Fitting an antibody to a Streptomyces CDI immunity protein

This site mixes oily side chains with charged groups and exposed backbone, so a binder must cover the first while finding polar partners for the rest. The target is a CDI immunity protein domain-containing protein from Streptomyces, and the binder is an antibody Fv.

Target: MKIADHFQELWSPSLGASRGSVRDSLAGSSYDDEREIVQYLLSGHDLFNIMGSSDDVLGSGRTIMGGDSVYSDGEWVWRGDLCFYVRTYHVTLPPEFLERIRAFDYVMPTEDLPSLMEIARKLRTQL

Starting design: VH: EVQLQQSGAELVKPGASVKLSCTASGFTDEFSFMHWVKQRPEQGLEWIGRIALYVGIAKYDPKFQGKATITADTSSNTAYLQLSSLTSEDTAVYYCARSYGDLYWGQGTTLTVSS VL: DIVLTQSQKFMSTSVGDRVSVTCKASQNLSRFLAWYQQKPGQSPKALIYSASKRLSGVPDRFTGSGSGTDFTLTISNVQSEDLAEYFCQQEMLLPHTFGGGTKLEIK

The two are predicted to dock like this:
Amino acid sequence: MKIADHFQELWSPSLGASRGSVRDSLAGSSYDDEREIVQYLLSGHDLFNIMGSSDDVLGSGRTIMGGDSVYSDGEWVWRGDLCFYVRTYHVTLPPEFLERIRAFDYVMPTEDLPSLMEIARKLRTQL
Amino acid sequence: EVQLQQSGAELVKPGASVKLSCTASGFTDEFSFMHWVKQRPEQGLEWIGRIALYVGIAKYDPKFQGKATITADTSSNTAYLQLSSLTSEDTAVYYCARSYGDLYWGQGTTLTVSS
Amino acid sequence: DIVLTQSQKFMSTSVGDRVSVTCKASQNLSRFLAWYQQKPGQSPKALIYSASKRLSGVPDRFTGSGSGTDFTLTISNVQSEDLAEYFCQQEMLLPHTFGGGTKLEIK
């Protein structure tokens, strides 16, 4: 299990070393395929589906519906607000994750329920 | 100001289908979900499902698989709940709900299934 | 599905009292539980999310507490307008199940 948005502001330090601050991973421009990447992120398998909103950790005063949710593609996990940070601030994603998304032609891979439940179990005690 | 406006009350016969609507106004977020909830006096509140408005992907409580179909029209900011093969068990108030800072609920739509 | 149990279906109290509505979850929810108020003839209104976070416009006499499997909504200094049914809802897993409700009556 790998964390795509492993920034110190977004994930507990108990889940390992972060990529540092989200502020240090802002690109100057969007990915050419940003729309397709965002669609992939929004299509993730639900590990936790949180109804409430999260706050924008970069201080705009905006809130993100379902931002505390956690999604997975079977190998990677990410928060529900990752798509907001990608679209709004051009937050960079790990190269390995981007390679995986593009290799699947932006189509969410099918995963079996037991595999997803095991990932959720590992994360549940850390939320 | 933000609003969720639901369609009017419906009286329908068993076996028919109905399509309820929920129109959002005043919301500026683009990564949003619309939830649907069923309420009956003795059965309480039941979450039916939700749709991710940006991508049009819906997810359901297994109890409502085959009964409910959730869709959206982003050009009109409207989500829909279609209920098929109606029975008396479908008589209820149906709510839509969407988060925007606070959690907002529509006013509810009363569906009566009667012969 | 996660089962939420509100063991008291009905509670009776007086203006000025303090009352606690409880909710027990069949699984660990961490902090992901919400509380709703529904007055007769009205839509549900969210009071609390993330176990203890009060929504805007909700009086501070409403407080939420707990984590894991045991959660409490406390209403201090009960007012006559608090006559309602109170529901918990788990916000963590699909389907988002609700408790059976607790009807609060004011003498």

All structures are predicted, and effects on binding are computed from them rather than measured. H: and L: mark the binder's heavy and light chains, numbered sequentially along each; unprefixed residues are the target's. Each round changes the incumbent, the best design so far.

Q: Round 1 makes H:F31S and L:F32I. H:Phe31, in CDR-H1, sits against Val38, Leu42, Cys83, Phe84 and Arg87; L:Phe32, in CDR-L1, touches Ile50 and Leu127. Is predicted binding diminished?

A: Yes, greatly. The variant cannot be placed reliably. Losing two rings probably costs nonpolar packing, though their shares cannot be separated.

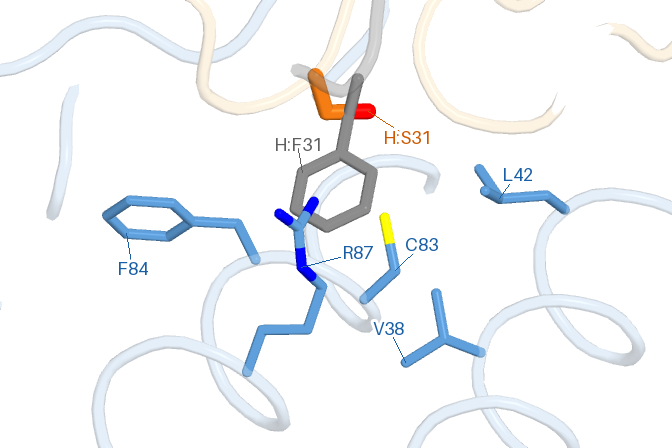
H:F31S beside Val38, Leu42, Cys83, Phe84 and Arg87, with the old side chain gray, the new orange and target residues blue. Throughout, dashed lines are the polar contacts of just the one model drawn; the text counts only contacts that most of the models share.

Q: Round 2 pairs H:F31H, at that same patch, with H:Y54H in CDR-H2, where the tyrosine has no lasting contact. Is the binder predicted to be less effective?

A: Yes, far less. H:His31 keeps only Leu42 and Arg87, and H:His54 finds no steady partner. A polar ring likely suits this oily patch poorly.

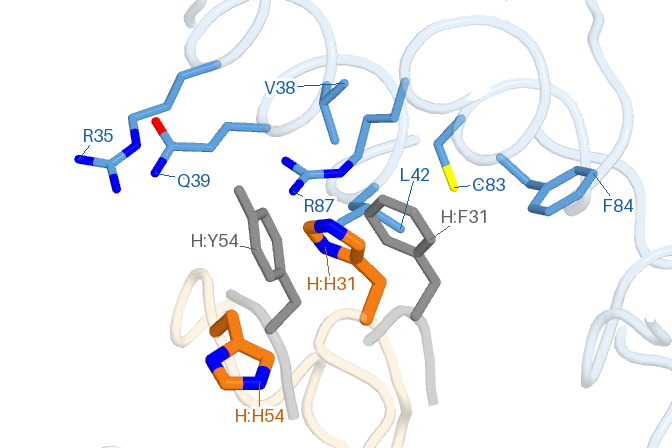
H:F31H and H:Y54H with target residues including Gln39, Leu42 and Arg87.

Q: Round 3 combines H:F31Y with L:E91Y and L:L94R in CDR-L3. H:Phe31 occupies the Leu42 patch, L:Glu91 grazes the Asn49 to Gly52 loop, and L:Leu94 rests on Asn49. Would this variant be expected to bind less well?

A: Yes, much less well. No dependable pose emerges. All three side chains grow, so crowding is possible.

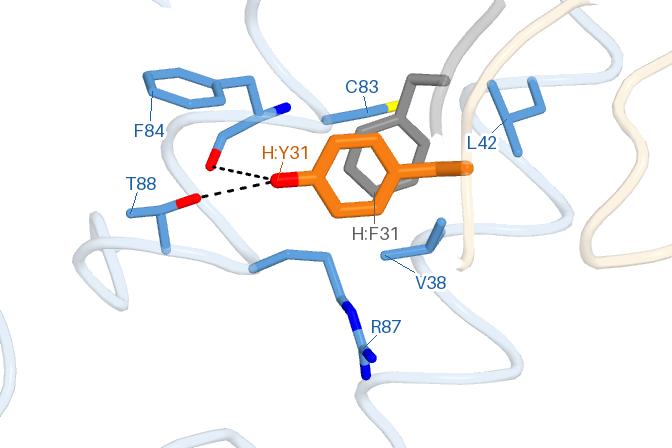
H:F31Y with Val38, Leu42, Cys83, Phe84, Arg87 and Thr88.

Q: Round 4 makes L:E91F alone, replacing the glutamate that skims that loop. Is the prediction better, worse or a tie?

A: Far worse. The placement is uncertain, but a bulky ring may not fit beside the loop's backbone.

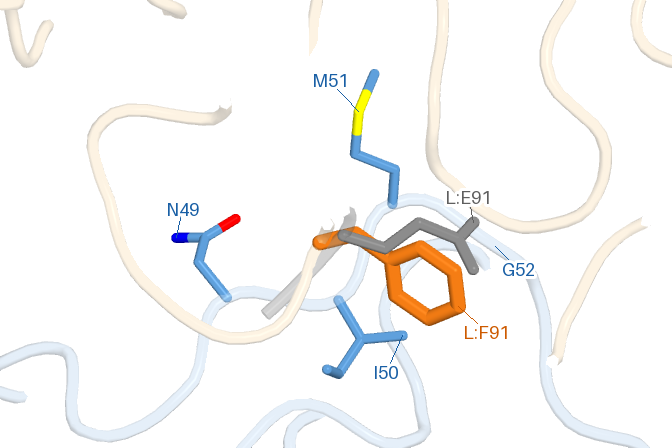
L:E91F laid onto the earlier design's pose, beside Asn49, Ile50, Met51 and Gly52.

Q: Round 5 makes H:I57V in CDR-H2, where isoleucine leans on Ser43. Is modelled binding better or worse than the incumbent's?

A: Better, and this becomes the incumbent. Valine still touches Ser43, while the pose shifts and H:Lys59 gains hydrogen bonds to the backbone of Ser43 and Gly44. Trimming one carbon may let the loop settle more comfortably.

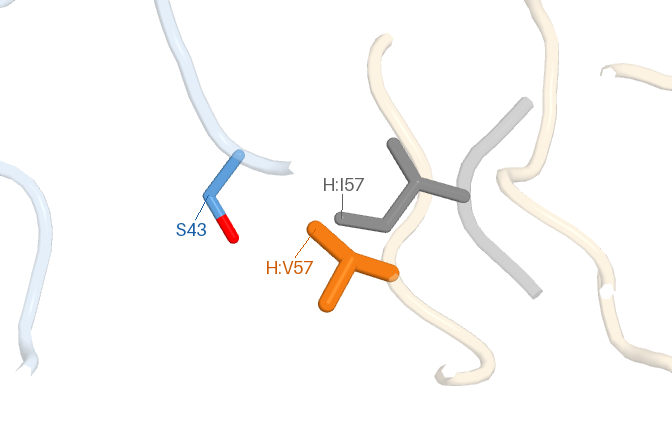
H:I57V beside Ser43.

Q: Round 6 makes H:V55T, L:L93G and L:L94D. H:Val55, in CDR-H2, touches Gln39 and Leu42. L:Leu93 now bonds backbone to backbone with Leu47 and nestles among Leu47, Leu113, Leu116, Met117 and Ala120, while L:Leu94 meets Asp46. Is predicted binding diminished?

A: Yes, greatly. The pose moves, H:Thr55 loses steady contact, and L:Gly93 only brushes Asn49. L:Asp94 lies near Asp46, making charge repulsion a plausible contributor.

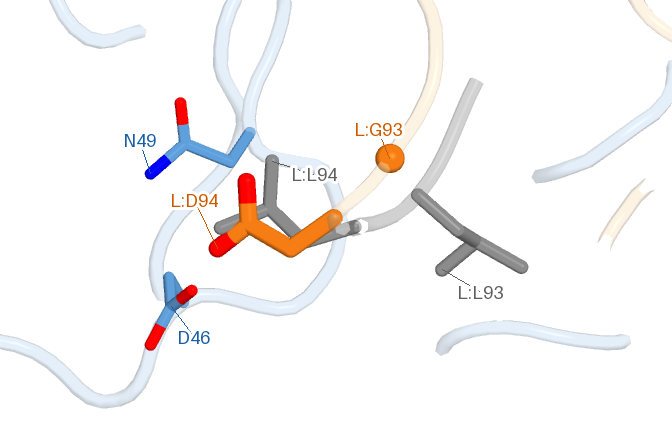
L:L93G and L:L94D near Asp46 and Asn49, with the old binder laid onto the new pose.

Q: Round 7 makes H:S99G and H:D102L in CDR-H3, where neither old residue holds a steady contact in the incumbent. Is the binder predicted to be less effective?

A: No, more effective, and both changes are kept. H:Gly99 merely grazes Met65, and H:Leu102 Met51, but H:Tyr100 gains Gly66 and Tyr71, and H:Tyr104 gains Met65. The benefit seems indirect, through their neighbours.

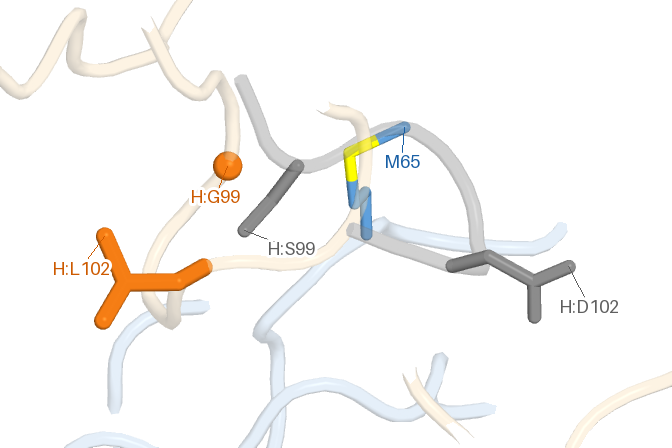
H:S99G and H:D102L with Met65.

Q: Round 8 makes H:K59Y in CDR-H2. The lysine forms a salt bridge with Asp46 and a hydrogen bond to the Gly44 backbone. Would this variant be expected to bind less well?

A: Yes, less well. Tyrosine makes no lasting contact, suggesting that the flexible, positively charged side chain matters here.

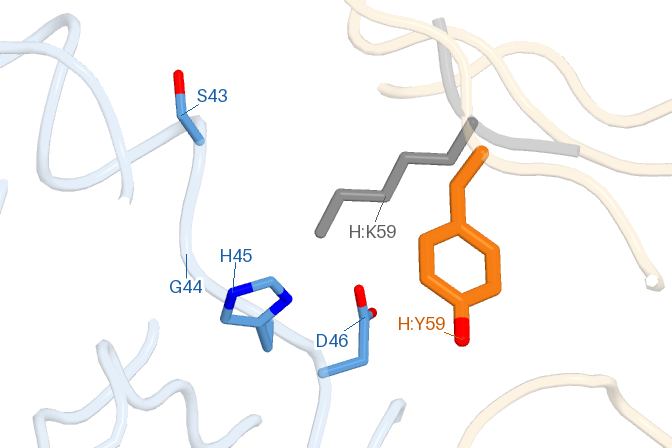
H:K59Y beside Ser43, Gly44, His45 and Asp46.

Q: Round 9 combines H:K59Y, replacing that same partner of Asp46, with L:N28W in CDR-L1. L:Asn28 lies against Arg124 and bonds to it through backbone. Is the prediction better, worse or a tie?

A: Far worse. Tryptophan spreads over Ala120, Arg121 and Arg124, but the hydrogen bond disappears, as does that between L:Leu93 and Leu47. The drop exceeds round 8's, so its bulk probably adds harm.

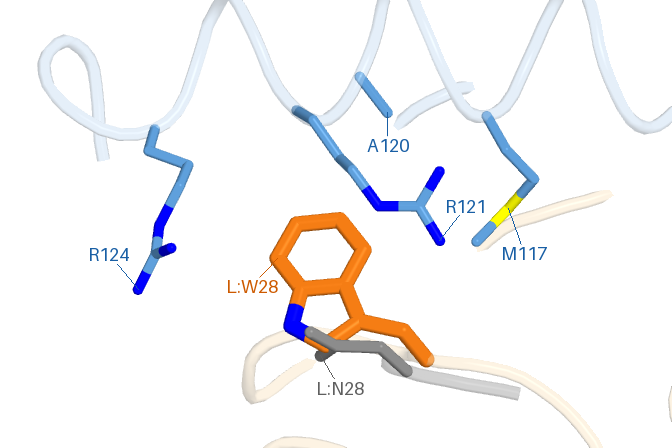
L:N28W near Met117, Ala120, Arg121 and Arg124, with the old binder laid onto the new pose.

Q: Round 10 makes H:F31I and L:S50Q. H:Phe31 currently touches Val38, Leu42, Cys83 and Arg87; L:Ser50, in CDR-L2, scarcely reaches Ile50. Is modelled binding better or worse?

A: Much worse. Glutamine settles against Ile50, but isoleucine misses Val38 and Cys83, perhaps lacking the ring's reach.

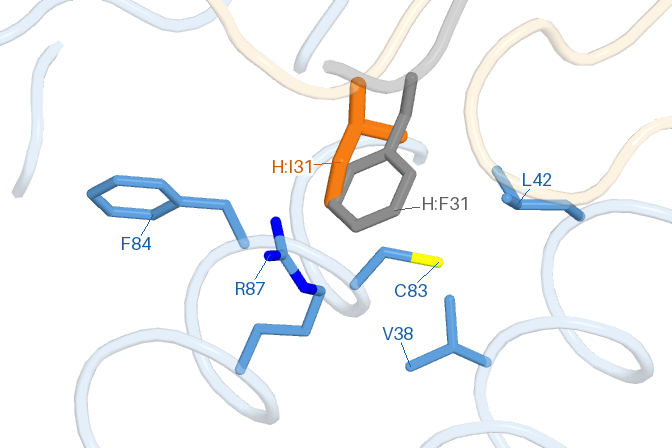
H:F31I with Val38, Leu42, Cys83, Phe84 and Arg87.

Q: Round 11 makes H:F31L, at the same patch, and L:E91D, where glutamate's backbone now bonds to that of Asn49. Is predicted binding diminished?

A: Yes, diminished. Aspartate keeps that bond and adds contact with Asn49. Leucine touches Cys83, Phe84 and Arg87 but loses Val38 and Leu42, so oiliness alone may not suffice.

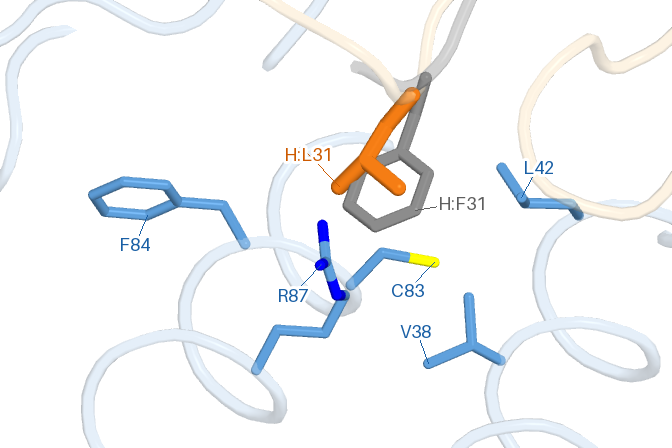
H:F31L with Val38, Leu42, Cys83, Phe84 and Arg87.

Q: Round 12 makes H:F31H alone, replacing the ring that spans Val38, Leu42, Cys83 and Arg87. Is the binder predicted to be less effective?

A: Yes, far less. Histidine retains only Cys83 and Arg87, and the salt bridge from H:Lys59 to Asp46 is lost. This isolates the position: a smaller, more polar ring appears a poor substitute.

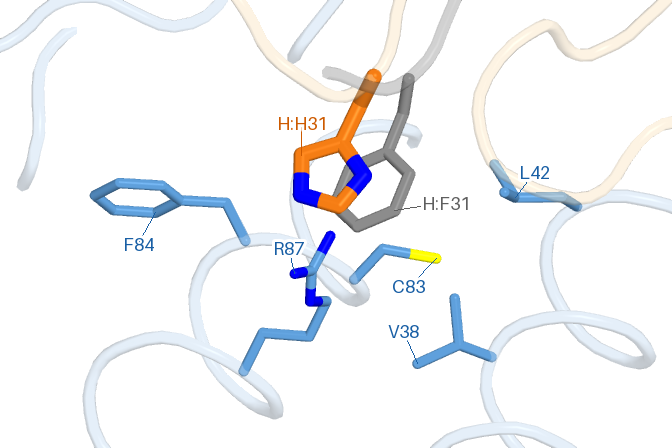
H:F31H with Val38, Leu42, Cys83, Phe84 and Arg87.

Q: Round 13 makes H:V55T and L:L93N. The valine touches Gln39 and Leu42; the leucine touches Leu47 and Met117 and shares a backbone hydrogen bond with Leu47. Would this variant be expected to bind less well?

A: Yes, much less well. Threonine keeps valine's partners, while asparagine only skims Asp46 and Leu47. Polar groups beside oily surfaces may be costly, but neither change is tested alone.

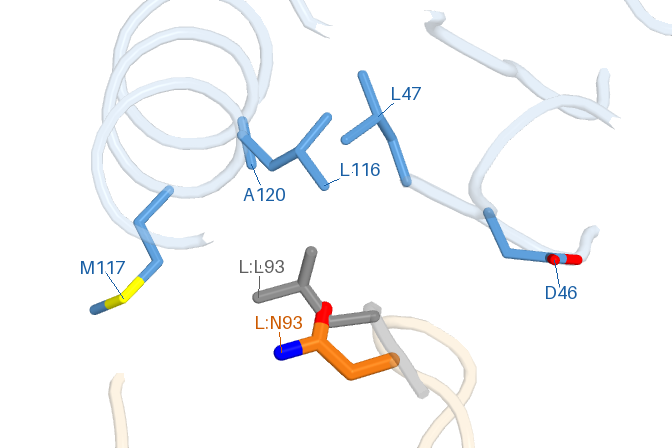
L:L93N with Asp46, Leu47, Leu116, Met117 and Ala120.

Q: Round 14 makes H:A58T, H:Y100N and L:L93G. H:Ala58, in CDR-H2, has no steady partner; H:Tyr100 covers Met65, Gly66, Tyr71 and Gly80; L:Leu93 holds Leu47 and Met117. Is modelled binding better or worse?

A: Better, and all three are kept. H:Asn100 hydrogen-bonds to Tyr71 and the Gly66 backbone, H:Thr58 has no lasting contact, and L:Gly93 touches the target only lightly. The new bonds may offset lost packing, though no single change can be credited.

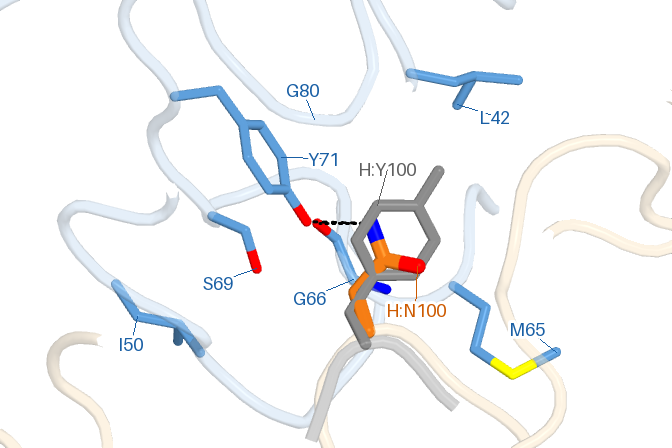
H:Y100N with target residues including Met65, Gly66, Tyr71 and Gly80.

The best design carries H:I57V, H:A58T, H:S99G, H:Y100N, H:D102L and L:L93G. It has a confidently modelled interface and is predicted to bind far better than the start.

Final design: VH: EVQLQQSGAELVKPGASVKLSCTASGFTDEFSFMHWVKQRPEQGLEWIGRIALYVGVTKYDPKFQGKATITADTSSNTAYLQLSSLTSEDTAVYYCARGNGLLYWGQGTTLTVSS VL: DIVLTQSQKFMSTSVGDRVSVTCKASQNLSRFLAWYQQKPGQSPKALIYSASKRLSGVPDRFTGSGSGTDFTLTISNVQSEDLAEYFCQQEMGLPHTFGGGTKLEIK

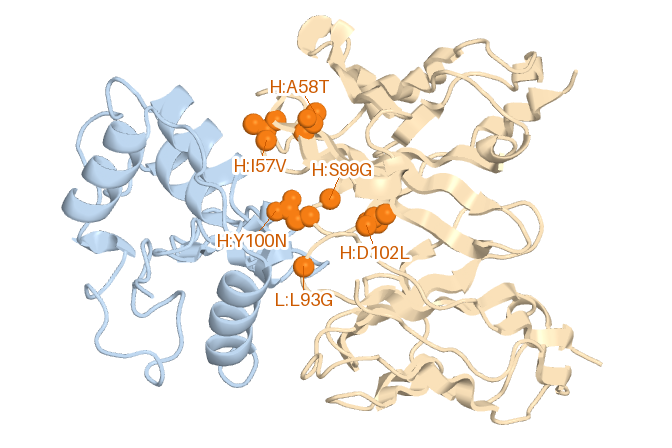
The final complex, with the target pale blue, the binder pale orange and side chains that differ from the start as orange spheres.

The predictions favor H:Phe31 against Val38, Leu42, Cys83, Phe84 and Arg87; every variant replacing it fares worse. They also favor matched charges, with H:Lys59 and H:Arg50 at Asp46 and H:Glu30 at Arg87. Nonpolar side chains cover the other oily surfaces: H:Val55 on Leu42, L:Phe32 on Phe48 and Ile50, and H:Leu103 on Met51 and Met65. Compact H:Val57 suits Ser43, and, alongside its companion changes, H:Asn100 suits Gly66 and Tyr71. L:Leu93 can give way to glycine in that same combination.

The predictions argue against an aromatic ring in place of L:Glu91 and against trading H:Lys59 for tyrosine. Less certainly, because these appear only in combinations, they discourage tryptophan for L:Asn28, threonine for H:Val55 and an acid facing Asp46.